User: The target is the C-deglycosylation enzyme beta subunit from Bacillota.

Target sequence: MAFAMRMKLNNQIIKEDSFKSMYINGKKHGFEFDVQLAYYRGHYLSDIDLLEVYCDGEKMPEEAVTFELNGKEMPIYKLKYAVTEFWSQVQLAKIRVIKKDGLDVGEHELELKLMLRVPYMQMGPDHQYMPLDSGDTVTVTIND

Starting minibinder: GYLVELELTDEDGNVIVFKSTKLVPDEAIDAIMRIAWQGVVDPGKTLRDMARDMQRQINEFSDPENKAALREFLDQAEEVIRNQ

Predicted structure:
């Protein structure tokens, strides 16, 4: 009997204390936050199969989202080509989201959908890669 | 280590959920991943086969923490098997 599987490692992926508004000329322009890998085994960025940001249930446009690792910031569509950029669990990545006027003061629900393929768990006749759910959902507070 | 949640869905749509109550050491997580993924890619693999693989891996571990972590998953598998 074949199974489908979903595996989640429950560590803190979105670093809530890193969440803050971004400003241009004294006006809110969006927000940013840090992300830690779910598992101690690292991944090349090209192993990212899905990266989406939702705020209060609204999907942020892909073109508004950037990913930064080791000082190198790139648009989401470039992640699949980043075959030489390695992300280890000790390295926080930064996600920035451009959003007109940022977020209002108060509580917001921040959701990261992040799926990684696991190259070290390739098995079977079709050399299938295990997926690892590396997403997170947190409540963040804007005070400014 | 990590708290681990593993969800397996069989061909009939029945969902089996495994949860750790304590942090699982990395070596035990690697074993759980391997055993579970084999159940996905091998159509002949049953829950009983996975339980046997877990017991074998427990026997091979020397570290009591790894044994205990995988035992918790094995106990949950055996409970599901008993109710079939």
């Amino acid at each position: 009997m074949a199974f489908a599987m979903r595996m989640k490692l429950n560590n803190q992926i979105i670093k809530e204390d890193s969440f803050k508004s971004m400003y241009i000329n004294g006006k809110k322009h969006g927000f940013e936050f840090d992300v830690q890998l779910a598992y101690y085994r690292g991944h090349y960025l090209s192993d990212i199969d899905l990266l989406e940001v939702y705020c209060d249930g609204e999907k942020m446009p892909e073109e508004a989202v950037t990913f930064e690792l080791n000082g190198k910031e790139m648009p989401i569509y470039k992640l699949k080509y980043a075959v030489t950029e390695f992300w280890s669990q000790v390295q926080l990545a930064k996600i920035r989201v451009i959003k007109k006027d940022g977020l209002d003061v108060g509580e917001h629900e921040l959701e990261l959908k992040l799926m990684l393929r696991v190259p070290y768990m390739q098995m079977g006749p079709d050399h299938q890669y295990m997926p690892l759910d590396s997403g997170d959902t947190v409540t963040v507070t804007i005070n400014d | 280590g990590y708290l681990v949640e593993l969800e397996l869905t069989d061909e009939d749509g029945n969902v089996i959920v495994f949860k750790s109550t304590k942090l699982v050491p990395d070596e035990a997580i690697d074993a759980i991943m391997r055993i579970a993924w084999q159940g996905v890619v091998d159509p002949g693999k049953t829950l009983r086969d996975m339980a046997r693989d877990m017991q074998r891996q427990i026997n091979e571990f020397s570290d009591p923490e790894n044994k205990a972590a995988l035992r918790e998953f094995l106990d949950q598998a055996e409970e599901v098997i008993r109710n079939q």

Advisor: All structures and outcomes here are computed rather than measured, with each effect drawn from a comparison of predicted interfaces.

User: What does L3Y/D26N do to the starting binder?

Advisor: It scores above the start and becomes the reference, the running best on which trials build. In a binder loop, Tyr3 keeps leucine's backbone hydrogen bond and contact with target Asn10. In the first helix, Asn26 still lies against target Tyr40 and hydrogen-bonds to Tyr39 through its backbone. These unchanged contacts don't explain the gain.

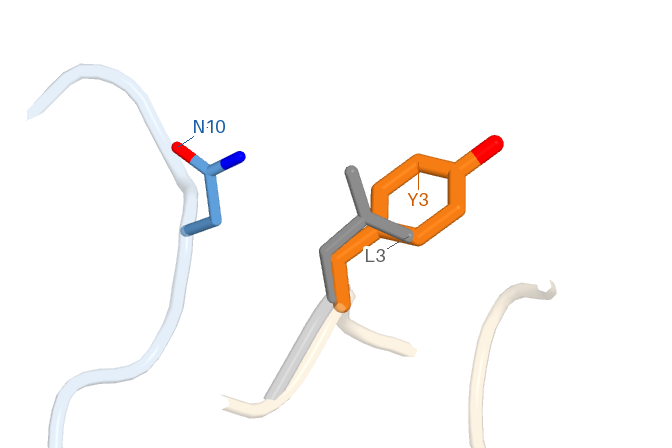
L3Y beside target Asn10, with the old side chain gray, the new one orange and target residues blue. Only one of the repeated predictions is pictured each time, with dashes for its possible hydrogen bonds; only those that persist from model to model count as bonds in the text.

User: How does N26Q/M33I compare?

Advisor: It comes out behind. Gln26 loses the backbone hydrogen bond to target Tyr39. In the same helix, Met33 reaches target Met7, Tyr39, Met121 and Met130, whereas the shorter, branched isoleucine misses Tyr39. Binder Ile29 loses that tyrosine too, so a looser fit around it may be the cost.

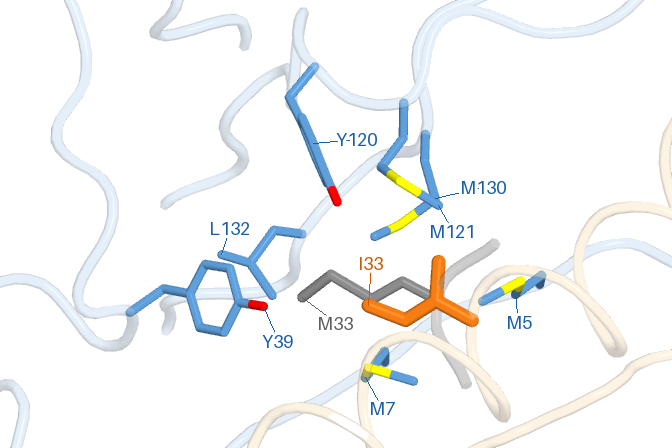
M33I among target Met7, Tyr39, Met121 and Met130.

User: What about D30E/D42N?

Advisor: This pair comes out ahead and is the new reference. Glu30, in the first helix, preserves aspartate's hydrogen bonds to target Tyr39 and Tyr40 and its salt bridge to Arg41. Loop residue 42 goes from grazing target Ala2 to having no stable contact. Binder Trp37 and Gln38 gain hydrogen bonds to target Gln122 while some other bonds disappear, and neither replacement can be credited alone.

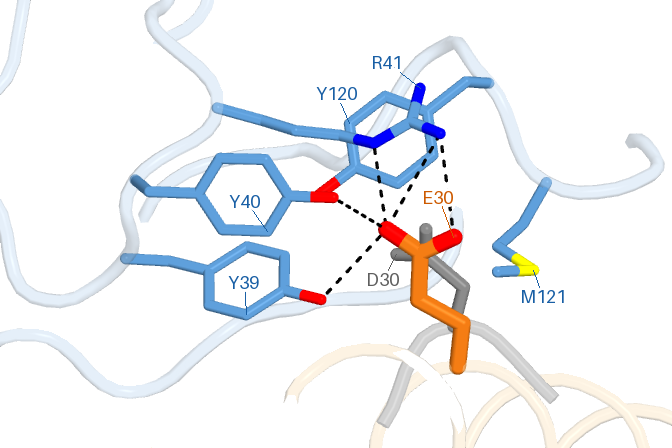
D30E facing target Tyr39, Tyr40 and Arg41.

User: And D10A/G44E?

Advisor: The design scores below the reference. Ala10, in the binder's first strand, still touches target Phe3, and loop residue Glu44 only brushes target Met1. Further along the strand, binder Glu5 and Glu7 lose their salt bridges to target Arg6, which may matter more than the local changes.

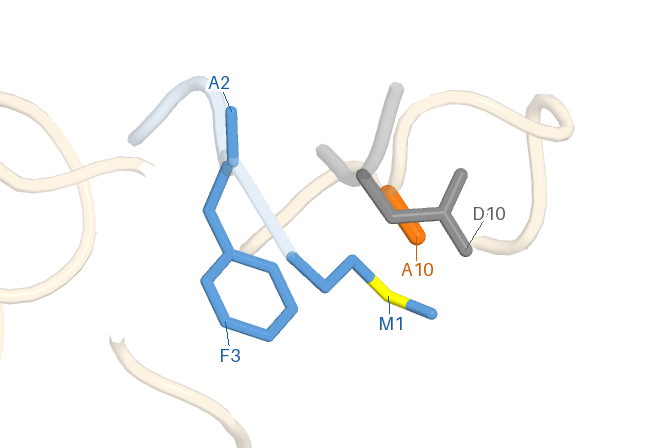
D10A near target Met1, Ala2 and Phe3.

User: What happens with E11A/E30G?

Advisor: It falls far behind. Shortening loop residue Glu11 gives up its contact with target Met1. Gly30 has a backbone hydrogen bond to target Tyr39, but no side chain to reach Tyr40 or Arg41. Losing that charge pair probably hurts, and glycine also tends to destabilize helices.

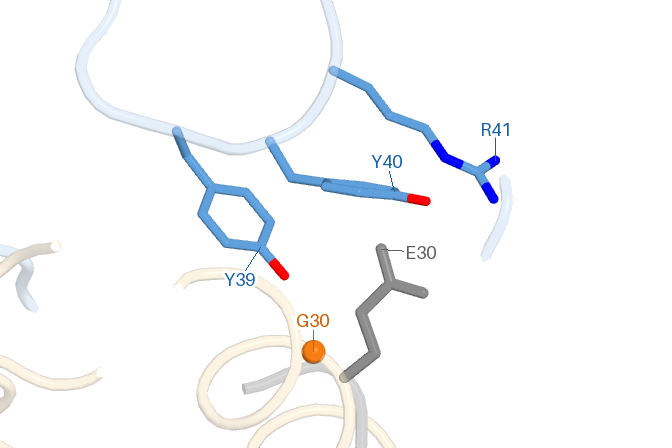
E30G opposite target Tyr39, Tyr40 and Arg41.

User: How does I29L/R34H fare?

Advisor: It scores about level, so the reference stays. Both positions lie in the first helix. Leu29 covers target Leu9 and Tyr39 as isoleucine does, and His34 takes over arginine's contact with target Met121. These sites appear to tolerate other side chains that cover the same surface.

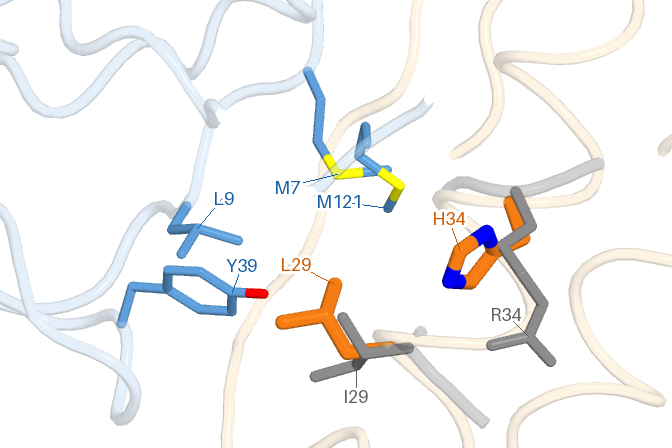
I29L and R34H with target Met7, Leu9, Tyr39 and Met121.

User: What is the effect of T9K/E30D?

Advisor: It comes out behind. Lys9 retains the strand's backbone hydrogen bond to target Ala4, and Asp30 has the same polar partners as glutamate. However, binder Glu5 and Glu7 lose their salt bridges to target Arg6. The new lysine might compete for nearby acidic groups, though its effect can't be separated from shortening residue 30.

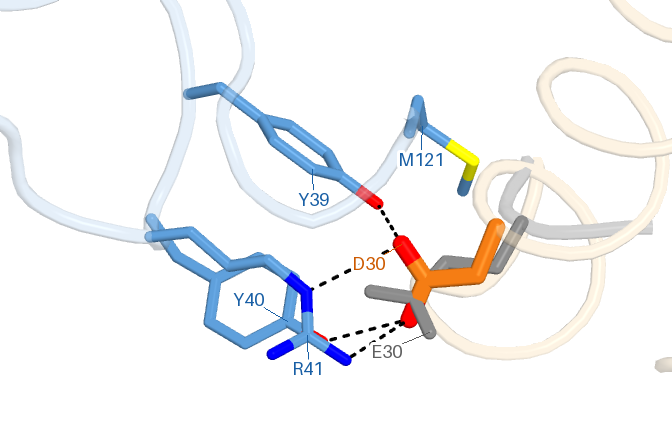
E30D with target Tyr39, Tyr40, Arg41 and Met121.

User: And Y3F/R34G?

Advisor: The pair scores below the reference. Phe3 keeps the backbone hydrogen bond to target Asn10, which needs no tyrosine hydroxyl. Gly34 leaves target Met121 almost untouched, whereas arginine and histidine both rest against it. That lost cover, or a more flexible helix, could account for the drop.

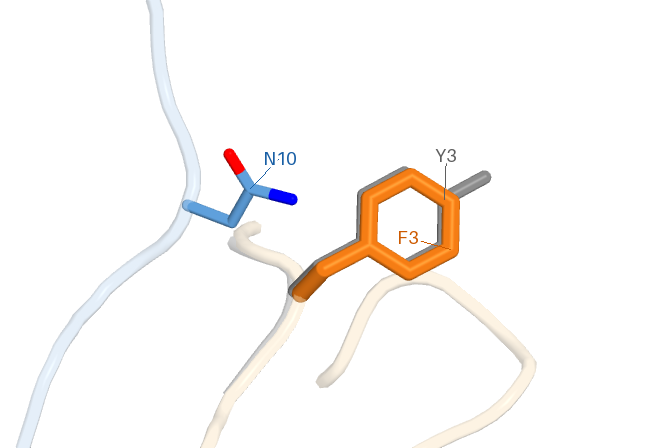
Y3F next to target Asn10.

User: What does Y2D/A36P do?

Advisor: It lands far below the reference, and the binder shifts on the target. Loop residue Tyr2 nestles against target Leu9 and Tyr39 and hydrogen-bonds to Gln89 and the Tyr40 backbone. The small, charged aspartate keeps none of this. Pro36 loses alanine's contact with target Met5 and probably distorts the first helix, so either replacement could be disruptive.

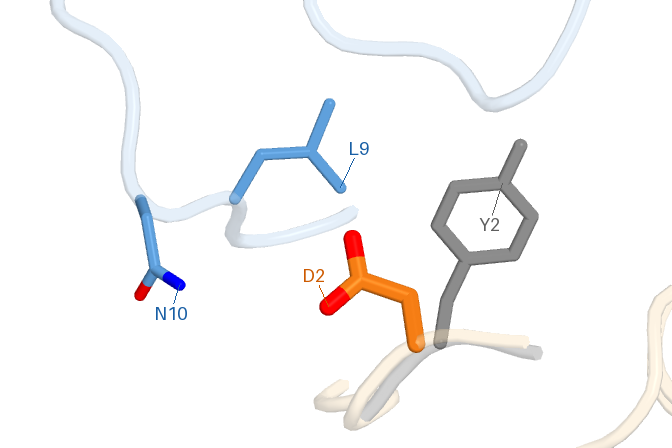
Y2D near target Leu9 and Asn10, with the old binder laid onto the new pose.

User: How about E30Q/K45G?

Advisor: This comes out far behind. Gln30 is about the size of glutamate but neutral, keeping the hydrogen bond to target Tyr40 while losing the one to Tyr39 and the salt bridge to Arg41. Loop residue Gly45 gains a backbone hydrogen bond to target Met1. Together with the Gly30 result, this suggests that negative charge matters at position 30.

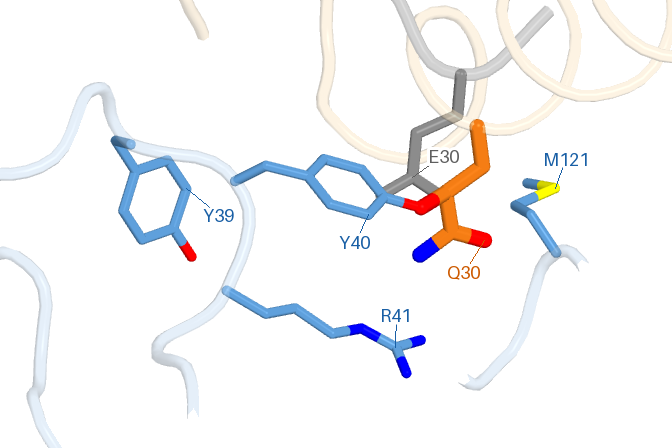
E30Q alongside target Tyr39, Tyr40, Arg41 and Met121.

User: Where does Y2F/N26L land?

Advisor: Far below the reference. Phe2 touches target Leu9 and Ala38, but loses Tyr39 and, lacking a hydroxyl, the hydrogen bonds to Tyr40 and Gln89. Leu26 stays against target Tyr40 as asparagine does. The contacts point toward the missing hydroxyl, without ruling out a cost from leucine.

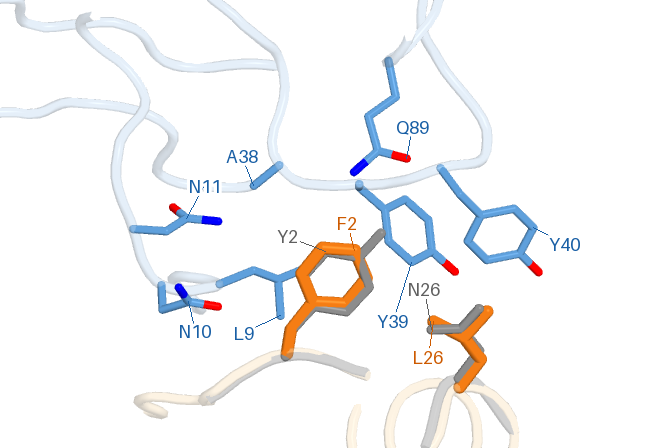
Y2F and N26L around target Leu9, Ala38, Tyr39, Tyr40 and Gln89.

User: What about L6V/W37F?

Advisor: It scores far below the reference. Val6, in the first strand, keeps contact with target Met5 and adds Met7. Trp37, in the first helix, spans target Met5, Gln122 and Gln128 through Pro131, and hydrogen-bonds to the Gln122 backbone. Phe37 touches only Met121 and Met123 instead. Its smaller ring, with no NH to donate a hydrogen bond, seems a poor match for this pocket.

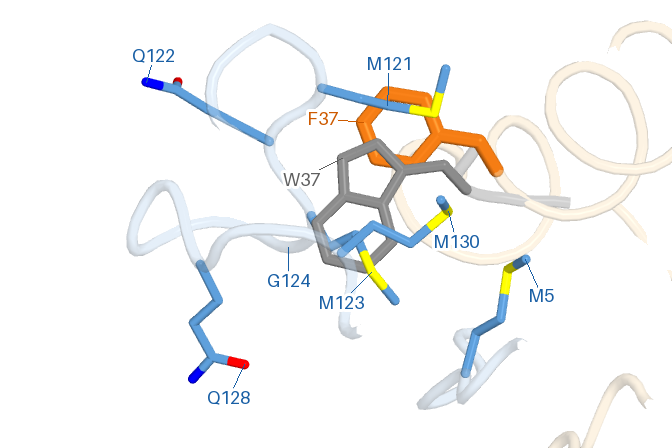
W37F among target Met5, Met121, Gln122, Met123, Gln128 and Met130.

User: And Y2L/N26Y?

Advisor: It comes out behind. Leu2 keeps nonpolar contact with target Leu9 and Tyr39 and adds Ala38, but gives up tyrosine's hydrogen bonds. Tyr26 lies against target Tyr39 and Tyr40 and supplies its own hydrogen bond to Gln89, perhaps compensating in part. Binder Arg34 also sits near target Arg41, where like charges may repel.

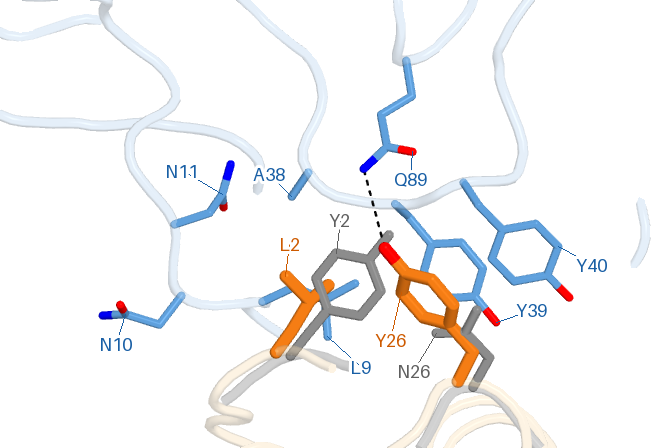
Y2L and N26Y near target Leu9, Ala38, Tyr39, Tyr40 and Gln89.

User: How does A36W/A77L compare?

Advisor: It scores above the reference and takes its place. Trp36 offers target Met5 a much broader surface than alanine, and aromatic rings generally pair well with methionine. Neighbouring binder Trp37 gains contact with target Met121 and a hydrogen bond to its backbone, although binder Tyr2 loses its bond to Gln89 and Glu30 its bond to Tyr40. Position 77, in the third helix, has no stable target contact before or after, so any contribution from leucine is presumably indirect.

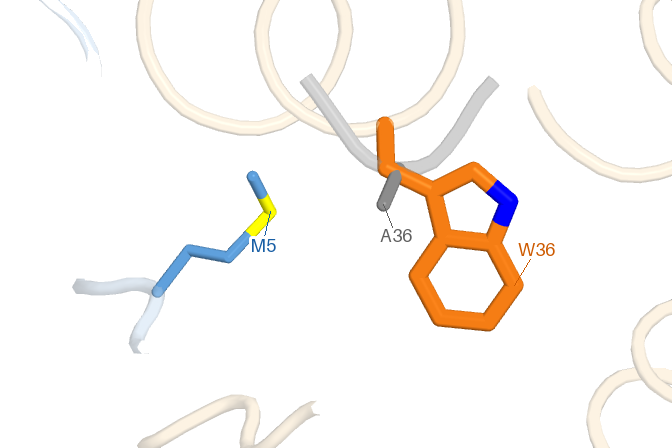
A36W against target Met5.

User: What happens with T9L/N42I?

Advisor: The design falls behind. Leu9 adds contact with target Ala4 and a backbone hydrogen bond to Phe3, while Ile42 merely skims target Gly124, where asparagine also brushes Met1 and Pro125. The contacts don't readily explain the decline, though threonine generally suits a strand better than leucine.

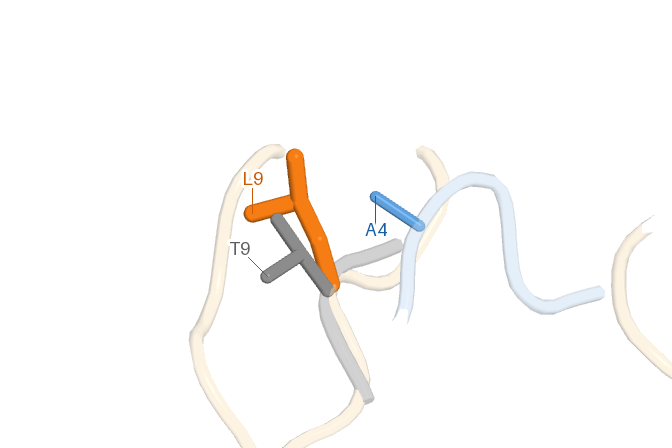
T9L beside target Ala4.

User: And N26M/V41A?

Advisor: That pair scores far below the reference. Met26 adds contact with target Tyr39. Val41, in the first helix, meets target Met123, Gly124 and Gln128, while alanine reaches only Met123. The strand pairing also slips, with the backbone of binder Tyr3 bonding to target Lys8 instead of Asn10. Valine may help hold the binder in position, but the trial doesn't isolate it.

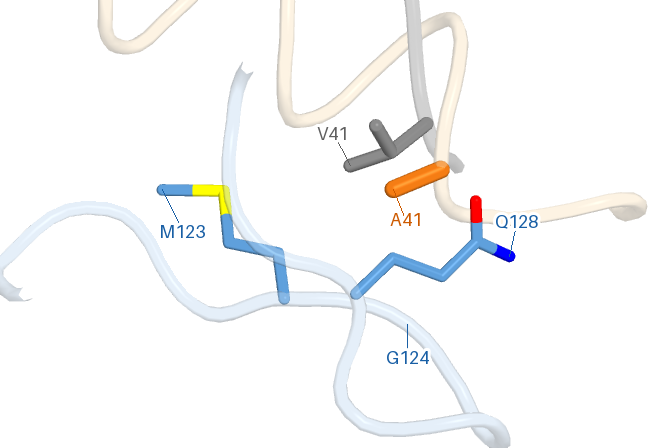
V41A by target Met123, Gly124 and Gln128.

User: What does L6F/M33Q do?

Advisor: It comes out far behind. Phe6 touches target Met7 as well as Met5. Gln33 gains hydrogen bonds to target Tyr39 and Tyr40 but loses Met121, and binder Tyr2 loses its bond to the Tyr40 backbone. A polar amide probably suits this methionine-rich patch poorly, and the larger ring at position 6 may crowd it.

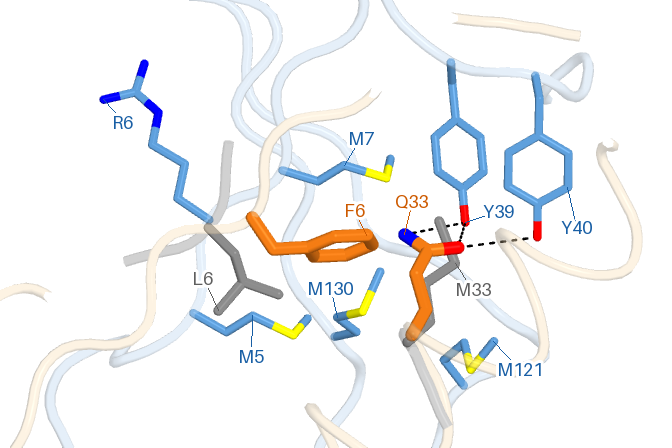
M33Q and L6F with target Met5, Met7, Tyr39, Tyr40, Met121 and Met130.

User: How does Y2M/E30A fare?

Advisor: It scores far below the reference. Met2 spreads across target Met7 through Leu9 and Ala38 through Tyr40, but lacks tyrosine's hydrogen bond to the Tyr40 backbone. Ala30 loses the bond to target Tyr39 and the salt bridge to Arg41. The strand changes register too, with binder Glu7 now pairing with target Ala4. Broader nonpolar contact apparently cannot replace these polar anchors.

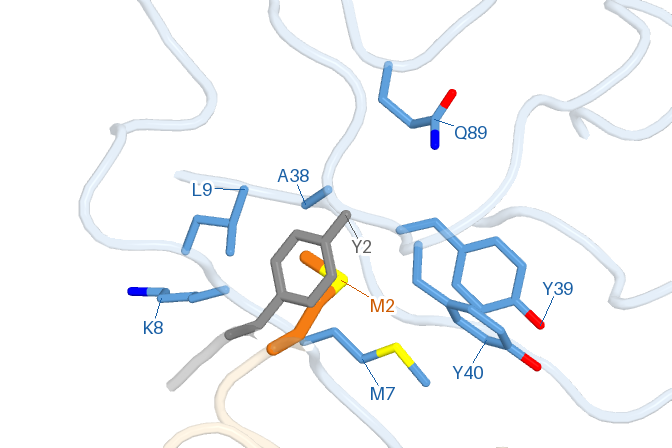
Y2M among target Met7, Leu9, Ala38, Tyr39 and Tyr40.

User: What about L23P/W37F?

Advisor: It ends up far behind. Loop position 23 has no stable target contact as leucine or proline. Phe37 keeps much of the pocket this time, but loses target Met121 and Pro131 and the hydrogen bonds to the Met121 and Gln128 backbones. Both trials with Phe37 drop sharply, which implicates the loss of tryptophan, although proline could also strain the binder.

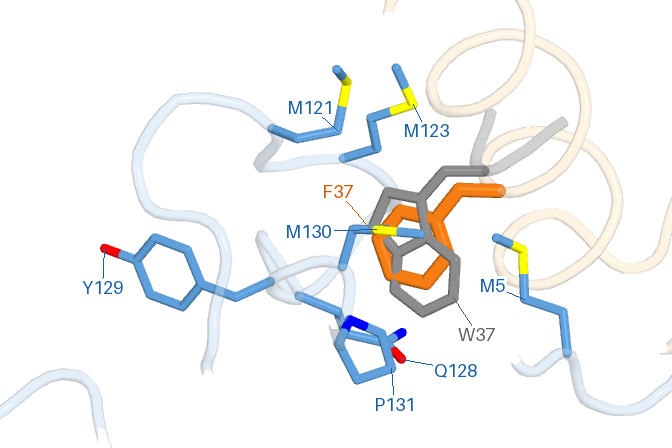
W37F surrounded by target Met5, Met121, Met123, Gln128, Met130 and Pro131.

User: Which design is best overall?

Advisor: The one carrying L3Y/D26N/D30E/A36W/D42N/A77L. It scores far above the start, and its interface is predicted with confidence.

Final sequence: GYYVELELTDEDGNVIVFKSTKLVPNEAIEAIMRIWWQGVVNPGKTLRDMARDMQRQINEFSDPENKAALREFLDQLEEVIRNQ

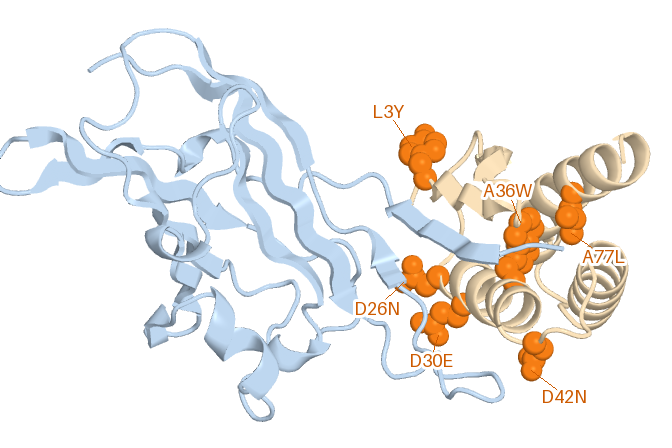
The final complex, with the target pale blue, the binder pale orange and the side chains that differ from the start as orange spheres.

User: What does this target want from a binder?

Advisor: The predictions favor a binder strand whose residues 3, 5, 7 and 9 pair through the backbone with target Asn10, Lys8, Arg6 and Ala4. Nonpolar Val4, Leu6 and Leu8 cover the target's Met5, Met7 and Leu9, while acidic Glu7 meets target Arg6.

The favored helix presents nonpolar side chains to the target's methionine-rich surface: isoleucine or leucine at 29, methionine at 33, tryptophan at 36 and valine at 41. Binder Trp37 appears central, combining a broad ring with hydrogen bonds to the target backbone. Near target Tyr39, Tyr40 and Arg41, the predictions favor tyrosine at binder position 2 and an acid at 30, with glutamate in the best design.

They disfavor removing the Tyr2 hydroxyl, neutralizing position 30, making 33 polar, shrinking 37 or 41, and putting glycine or proline within the helix. Because replacements come in pairs, these preferences remain inferences, best supported where they recur, at binder positions 2, 30 and 37.